# Mutations at an antibody interface with a bacterial HNH endonuclease

Target, a bacterial HNH endonuclease: MSNFDNQQVKRVSEFVQKYMRDNKIDKMSADECAEILASNGILSNTVGPKPGFNFRQMLRDGRDGIIDLVDGAYQVRPKAKWIIFNNPNKKTSP

Starting antibody Fv, numbered sequentially along each chain: VH: EVQLLESGGGLVQPGGSLRLSCAASGFTFDDYDMAWVRQAPGKGLEWVSLLDGDNGNAYYADSVKGRFTISRDNSKNTLFLQMNRLRVEDTAVYFCVRGDEESLGVFDLWGRGTLVTVSS VL: DIQMTQSPSTLSASVGDRVTMTCRASQTIINDLAWYQQKPGKAPKLLIYQADILESGIPSRFSGSGSGTEFTLTISSLQPDDVATYYCQQYYSPSTFGLGTKVEIK

The predicted pose of the binder on its target:
Amino acid sequence: MSNFDNQQVKRVSEFVQKYMRDNKIDKMSADECAEILASNGILSNTVGPKPGFNFRQMLRDGRDGIIDLVDGAYQVRPKAKWIIFNNPNKKTSP
Amino acid sequence: EVQLLESGGGLVQPGGSLRLSCAASGFTFDDYDMAWVRQAPGKGLEWVSLLDGDNGNAYYADSVKGRFTISRDNSKNTLFLQMNRLRVEDTAVYFCVRGDEESLGVFDLWGRGTLVTVSS
Amino acid sequence: DIQMTQSPSTLSASVGDRVTMTCRASQTIINDLAWYQQKPGKAPKLLIYQADILESGIPSRFSGSGSGTEFTLTISSLQPDDVATYYCQQYYSPSTFGLGTKVEIK
């Protein structure tokens, strides 16, 4: 069960990838992504105990296979910080 | 060896103040959320406060807002809890806890606890 | 706040028994649930997070299940070392804990 669906994941993925391309950014933290998503009205950043929670929940739900994984999302090991890479060659949709 | 060690507990009168310290060893807590969780004698667990490891923002349970202040000194690998205007219901063992690297909200390392008793 | 209700309050079983205990959230927390074990005079120890992921170093006789509002901790074969109080924690919102289930050997 997830509070998100694959249409939201696609919108989030497309926005973050475009943002990184337009600004020539190679990678972003999950919390940096959460902030730009909220300031552009894409995904709220006021859910949960502190900022970043909502986007990180979307990342976890994608890792668990409940929804598609946000494009470029990477976690080197369990419980490690997430990194969102610019350079998914074609991963912008489910 | 990875551990957390609290100090500064003791007996204090209602309205008084106390400062707890938590020394971290075996890891650098810069990368982690750090928090305080308390347990009243014979009772369950209550989250008190959290300090975000990345940006340094502090968060508090409603029961302690305006009275408690969480802070850290990265050069000494030490977390603090300043407790002001203490009440009898603040009586508890206070645990220093480390959050996970991903900021899930779970506490994967706990100190031994330090007892705070607020009594006339 | 999200209220966490644990049951039973006390559980008495024999060594080798399969024991289960439950934790119910007042609203959905998806899978943002952790289980902790606390022995008298000691700090709690993380057992399980994300409802069903076993923390490193925890014996495999411990397992978790559930999602949404109802969650279960299972000990497949109770050992004397498992005598403790078990707490659930939600972290979908500002963190709250259940009141605990005390496990005893009869």

All structures and outcomes described here are model predictions, not experimental measurements.

## The VH loops and the target's basic surface

Variant 1 puts tyrosine in place of VH Asp52, arginine in place of VH Glu102 and leucine in place of VH Ser103. VH Asp52 forms a salt bridge with target Lys50, VH Glu102 pairs with target Arg63 and hydrogen-bonds to Gln75 and Trp82, and VH Ser103 grazes target Lys50 and Arg56. The combination is predicted to be strongly deleterious. No reliable pose emerges, plausibly because removing acids and adding an arginine works against a positively charged surface.

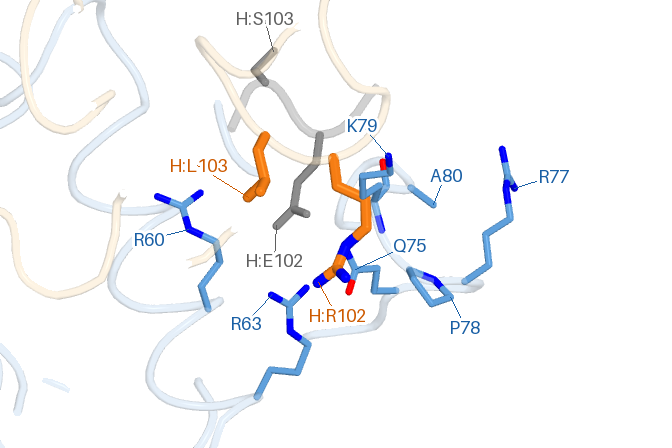
Arginine in place of VH Glu102 and leucine in place of VH Ser103, overlaid on the parent pose near target Arg60, Arg63 and Lys79, with old side chains gray, new ones orange and target residues blue. The close-ups each come from a single predicted structure, whose polar contacts are dashed; only those that persist from model to model count as bonds in the text.

Variant 2 has asparagine in place of VH Asp33 and aspartate in place of VH Glu102, the salt-bridge partners of target Lys50 and Arg63, respectively. These mutations are predicted to destabilize the complex greatly, and the antibody cannot be placed with confidence. Asparagine lacks the charge and aspartate has a shorter reach, so either could be responsible.

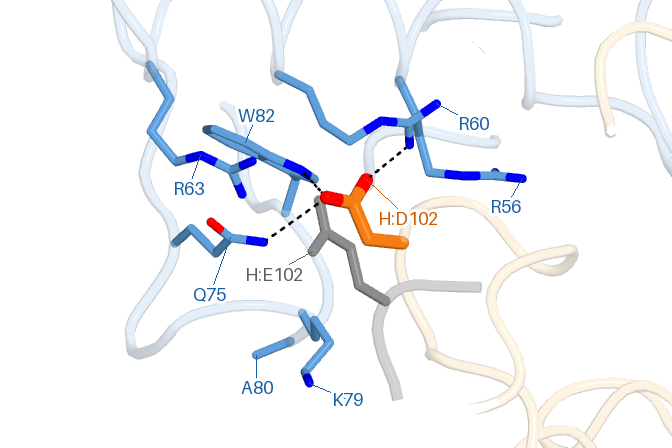
Aspartate in place of VH Glu102, with target Arg60, Arg63, Gln75 and Trp82.

Variant 3 carries glycine in place of VH Asp100, which has no persistent contact, and aspartate in place of VH Leu104, which rests against target Arg60. The pair is predicted to be deleterious. The glycine skims target Lys79, while the aspartate meets target Pro49, Lys50 and Phe53 and pairs with Arg56. That salt bridge may not repay the cost of burying a charge or loosening the loop.

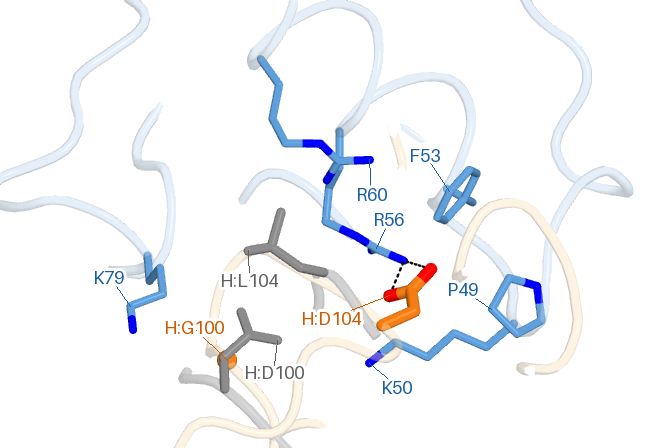
Aspartate in place of VH Leu104 and glycine in place of VH Asp100, with target Phe53, Arg56, Arg60 and Lys79.

Variant 4 introduces serine in place of VH Gly53, glutamate in place of VH Asp54 and tyrosine in place of VH Ser103. The glycine has no lasting contact, the aspartate pairs with target Lys81 near the like-charged Asp31, and VH Ser103 touches the target only lightly. This set is predicted to stabilize the complex and becomes the parent sequence. VH Ser53 hydrogen-bonds to target Lys81, VH Glu54 to target Ser29, and VH Tyr103 to target Arg63, its ring lying against Arg60 and Lys79. VH Asp100 also gains a salt bridge to target Lys79, so the benefit may be shared.

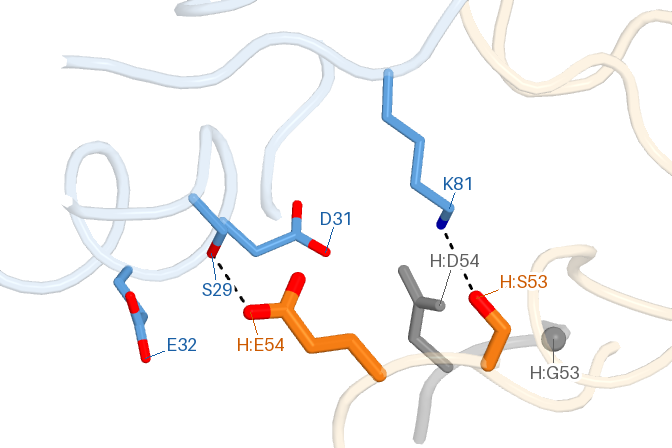
Glutamate in place of VH Asp54 and serine in place of VH Gly53, with target Ser29, Asp31, Glu32 and Lys81.

In variant 5, isoleucine stands in place of VH Tyr59 and asparagine in place of VH Tyr103. The former tyrosine lies against target Lys50 and Pro51, and the latter engages target Arg60, Arg63 and Lys79. A strongly deleterious effect is predicted, with no dependable pose. Lost aromatic packing is a possible cause, although the two positions are not tested separately.

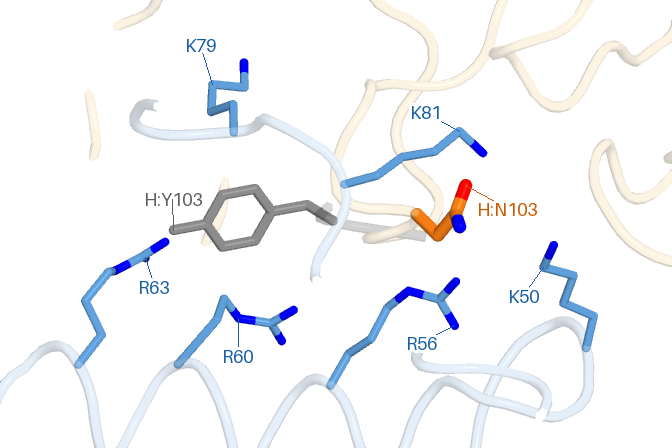
Asparagine in place of VH Tyr103, overlaid on the parent pose near target Arg60, Arg63 and Lys79.

Variant 6 combines tyrosine in place of VH Asp52, tryptophan in place of VH Glu101 and histidine in place of VL Asn31. The acids pair with target Lys50 and Arg77, respectively, and the asparagine brushes target Gln57. The variant is predicted to destabilize the complex. The tryptophan contacts target Ala30, Arg56, Lys81 and Trp82, but the tyrosine hardly reaches target Lys50 and the histidine finds no steady partner. VH Asp33, Leu50 and Tyr59 also release that lysine, a loss that may outweigh the new packing.

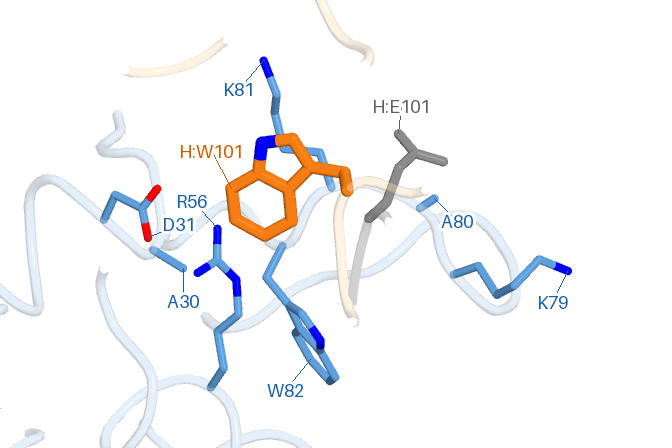
Tryptophan in place of VH Glu101, with target Ala30, Arg56, Lys81 and Trp82.

## The VL contacts around target Phe53 and the neighboring CDR-H3

Variant 7 has asparagine in place of VL Asp32, which sits against target Phe53, and glycine in place of VL Ser93, which grazes target Gly48 and Pro49. Together they are predicted to be beneficial, and both enter the parent sequence. Their own contacts are unchanged, but VL Tyr92 now meets target Phe53 and VL Tyr49 meets target Lys79. A neutral amide may suit the aromatic neighbor better than a carboxylate, or glycine may let the loop settle.

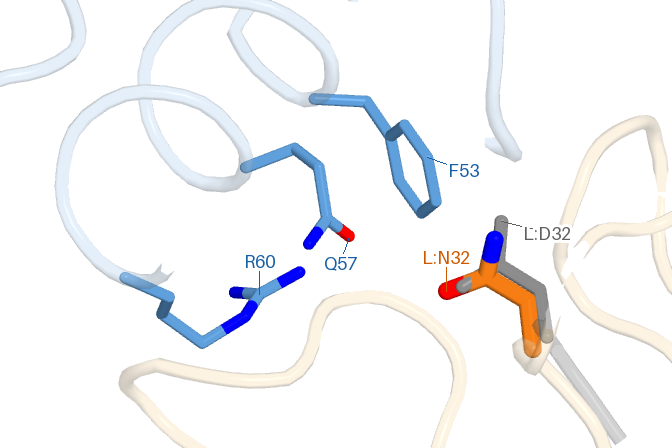
Asparagine in place of VL Asp32, with target Phe53, Gln57 and Arg60.

Variant 8 puts glycine in place of VH Glu102, which engages target Arg60, Arg63, Gln75 and Lys79, and valine in place of VL Asn31, which lightly touches target Gln57. The result is predicted to be deleterious. The pose shifts, leaving the glycine just within reach of target Lys50 and the valine against target Met1 and Asn3. These new contacts probably cannot replace the glutamate's polar network.

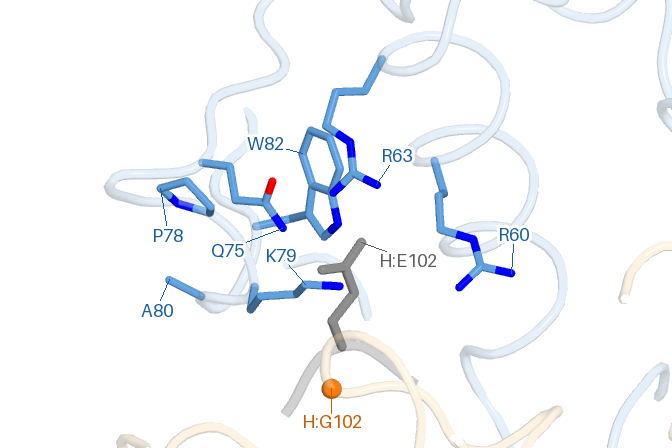
Glycine in place of VH Glu102, with target Arg60, Arg63, Gln75 and Lys79.

Variant 9 carries serine in place of VH Asp52, leucine in place of VH Glu101 and phenylalanine in place of VL Tyr92. In the parent sequence, the aspartate pairs with target Lys50, the glutamate lies against target Lys81, and the tyrosine contacts target Val47, Gly48 and Phe53. Destabilization of the complex is predicted. The serine hydrogen-bonds to target Asp31 and Lys50, the leucine adds a backbone hydrogen bond to target Arg56, and the phenylalanine keeps the tyrosine's contacts. Loss of negative charge, particularly beside target Lys50, is the likeliest cost.

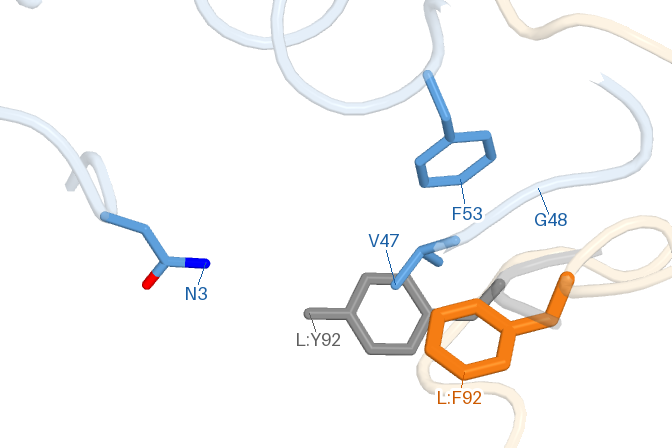
Phenylalanine in place of VL Tyr92, with target Asn3, Val47, Gly48 and Phe53.

Variant 10 brings serine in place of VH Glu102, aspartate in place of VL Asn32 and tryptophan in place of VL Tyr91. The glutamate holds the network around target Arg63, the asparagine adjoins target Phe53, and the tyrosine skims target Gly48, Pro49 and Phe53. These mutations are predicted to be highly deleterious. Without a reliable pose the cause is uncertain, but losing the network, returning a charge beside target Phe53 and adding bulk could all contribute.

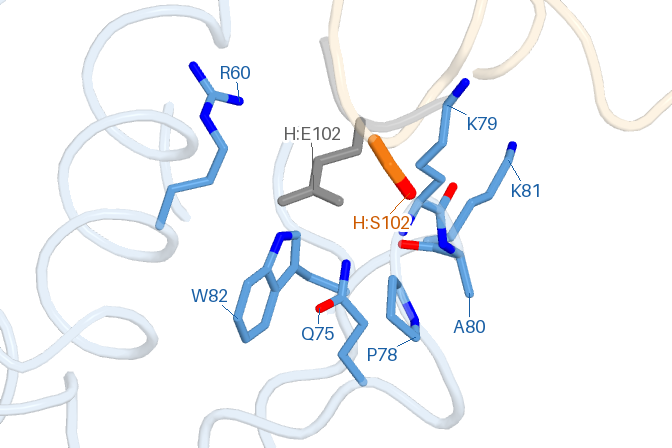
Serine in place of VH Glu102, overlaid on the parent pose near target Arg60, Gln75, Lys79 and Trp82.

Variant 11 has glutamate in place of VH Asp31, serine in place of VH Tyr103 and phenylalanine in place of VL Tyr92. The aspartate brushes target Lys81, VH Tyr103 contacts target Arg60, Arg63 and Lys79, and VL Tyr92 contacts target Val47, Gly48 and Phe53. The combination is predicted to stabilize the complex and is carried forward as the parent sequence. The VH Glu31 backbone hydrogen-bonds to target Lys81, VH Ser103 bonds to target Lys50 and, through its backbone, Arg56, and VL Phe92 retains the nonpolar packing. VH Glu101 regains its salt bridge with target Arg77, and VH Glu102 trades other hydrogen bonds for one to target Trp82. Better seating of CDR-H3 may explain the gain, though no single mutation can be credited.

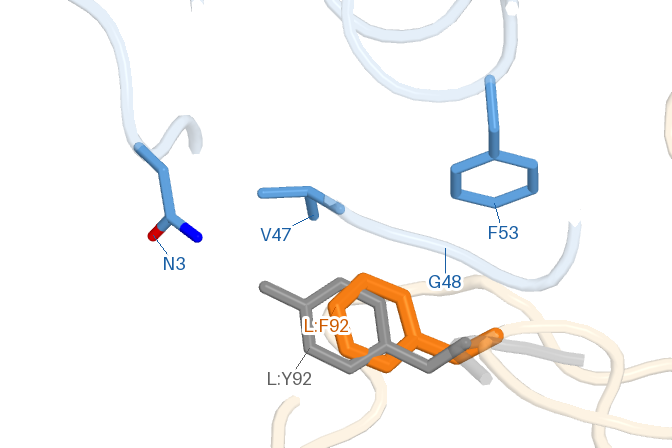
Phenylalanine in place of VL Tyr92, beside target Val47, Gly48 and Phe53.

## The surroundings of target Lys50, Arg63 and Lys79

Variant 12 introduces serine in place of VH Asp52, tyrosine in place of VH Ser103 and proline in place of VH Leu104. The original residues respectively pair with target Lys50, hydrogen-bond to Lys50 and Arg56, and lie along Arg60 and Lys79. The set is predicted to be deleterious. The new serine bonds to target Asp31 and Lys50, the tyrosine meets target Arg60, and the proline contacts target Lys50 and Arg56. The missing salt bridge may again matter, as may the lost hydrogen bond between VH Glu102 and target Trp82.

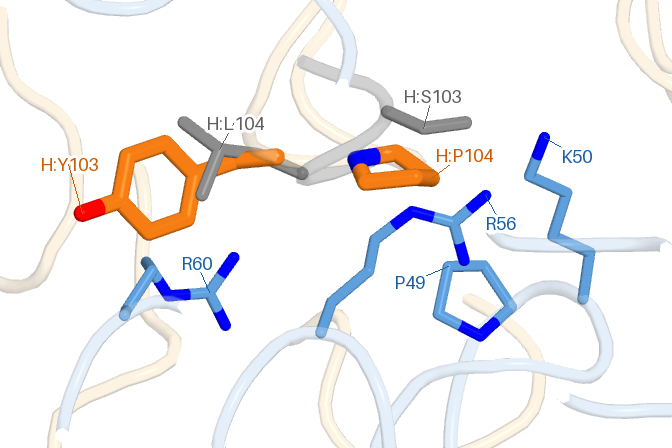
Proline in place of VH Leu104 and tyrosine in place of VH Ser103, with the parent overlaid on the new pose near target Pro49, Lys50, Arg56 and Arg60.

Variant 13 combines glutamine in place of VH Asp33, asparagine in place of VH Ser53 and phenylalanine in place of VH Glu54. The aspartate pairs with target Lys50, the serine grazes target Lys81, and the glutamate bonds to target Ser29 beside Asp31. A large destabilization is predicted. The glutamine touches target Lys50 without a salt bridge, the asparagine has no lasting contact, and the phenylalanine lies against target Asp31 and Glu32. Giving up a charge pair while setting a nonpolar ring against acids is probably costly.

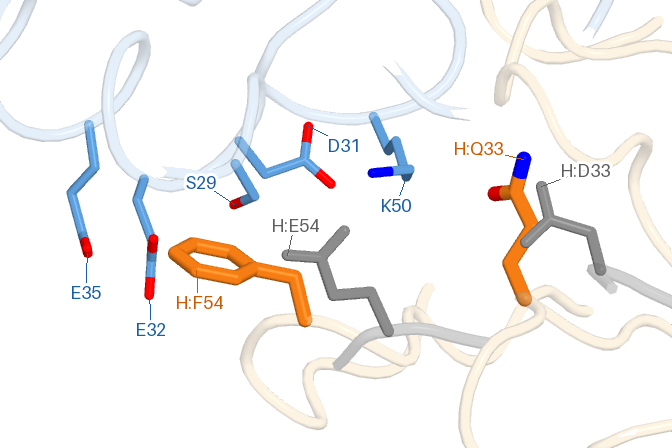
Phenylalanine in place of VH Glu54 and glutamine in place of VH Asp33, with target Ser29, Asp31, Glu32 and Lys50.

Variant 14 puts tyrosine in place of both VL Gln50 and VL Glu55, and isoleucine in place of VL Tyr91. The glutamine hydrogen-bonds to target Arg63, the glutamate pairs with target Lys79, and VL Tyr91 brushes target Pro49 and Phe53. This variant is predicted to be strongly deleterious. VL Tyr50 bonds instead to target Gln57 and Arg60, VL Tyr55 has no steady partner, and VL Ile91 makes only glancing contact. The lost salt bridge, along with contacts lost by VH Glu101, Glu102 and Ser103, may account for the decline.

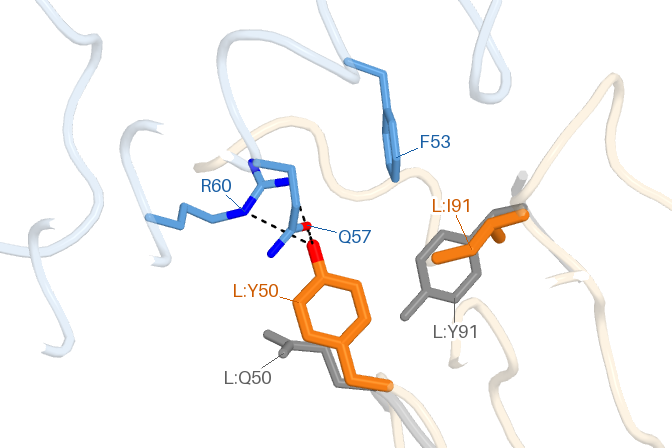
Tyrosine in place of VL Gln50 and isoleucine in place of VL Tyr91, with the parent overlaid on the new pose near target Phe53, Gln57 and Arg60.

Variant 15 carries phenylalanine in place of VH Tyr59, tyrosine in place of VH Glu102 and methionine in place of VL Ile30. VH Tyr59 flanks target Lys50, the glutamate now pairs with target Arg60 and Arg63, and the isoleucine skims target Met1 and Asn3. The mutations are predicted to destabilize the complex severely, and no trustworthy pose results. Loss of the glutamate is the main suspect, since tyrosine cannot supply its charge.

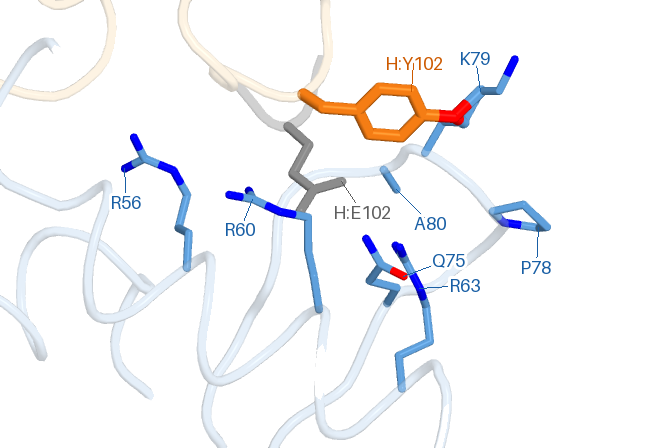
Tyrosine in place of VH Glu102, with target Arg56, Arg60, Arg63 and Gln75.

Variant 16 has tryptophan in place of VH Asp33 and threonine in place of both VH Tyr59 and VL Asn31. The VH residues hold target Lys50 by charge and packing, respectively, while the asparagine grazes target Gln57. The effect is predicted to be highly deleterious. The tryptophan lies against target Lys50, VH Thr59 scarcely reaches target Pro49, and VL Thr31 has no persistent contact. New salt bridges elsewhere apparently fail to offset the disruption around the lysine.

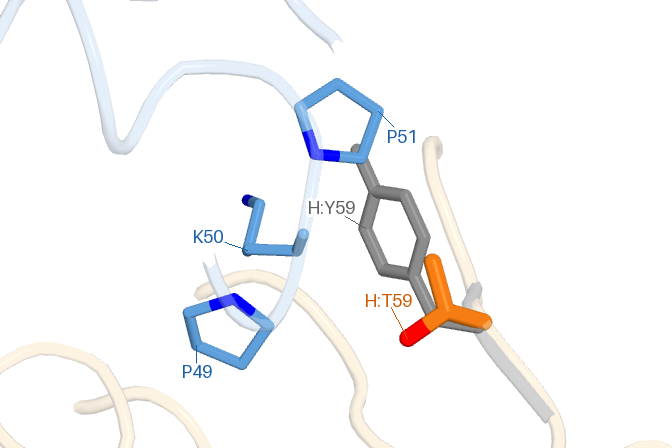
Threonine in place of VH Tyr59, with the parent overlaid on the new pose near target Pro49, Lys50 and Pro51.

## The whole interface

Variant 11 is the best design overall, with a confidently modelled interface and a large predicted improvement over the start. It retains VH Glu31, Ser53 and Glu54 and VL Asn32, Phe92 and Gly93, while VH position 103 is back to its original serine.

Final sequence: VH: EVQLLESGGGLVQPGGSLRLSCAASGFTFDEYDMAWVRQAPGKGLEWVSLLDSENGNAYYADSVKGRFTISRDNSKNTLFLQMNRLRVEDTAVYFCVRGDEESLGVFDLWGRGTLVTVSS VL: DIQMTQSPSTLSASVGDRVTMTCRASQTIINNLAWYQQKPGKAPKLLIYQADILESGIPSRFSGSGSGTEFTLTISSLQPDDVATYYCQQYFGPSTFGLGTKVEIK

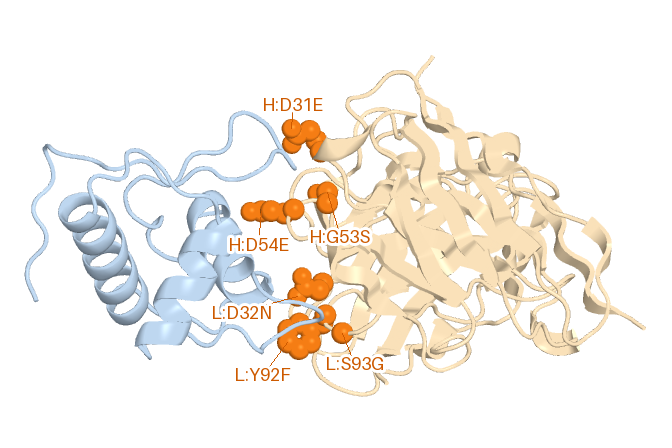
The final complex, with the target pale blue, the antibody pale orange and side chains that differ from the start as orange spheres.

The predictions favor an acidic binder whose carboxylates meet particular lysines and arginines. Glutamate is preferred at VH position 102, where it reaches target Arg60, Arg63, Gln75 and Trp82. Target Lys50 is best served by VH Asp33 and Asp52, with VH Leu50 and Tyr59 alongside. VH Glu101 complements target Arg77, and VH Asp108 and VL Glu55 complement target Lys79. Uncharged side chains complete the fit: VH Leu104 along target Arg60 and Lys79, and an amide at VL position 32 and an aromatic ring at VL position 92 against target Phe53. VH position 103 accepts serine or tyrosine, depending on context.

The predictions disfavor neutralizing the aspartates around target Lys50, replacing VH Tyr59, putting aspartate or proline at VH position 104, and exchanging interface acids for bulky aromatics. Every variant lacking VH Glu102 also fares worse, even when aspartate preserves the charge. Because the mutations come in groups, these preferences are inferences, but they consistently favor keeping the charge pairs at target Lys50 and Arg63 over adding contact elsewhere.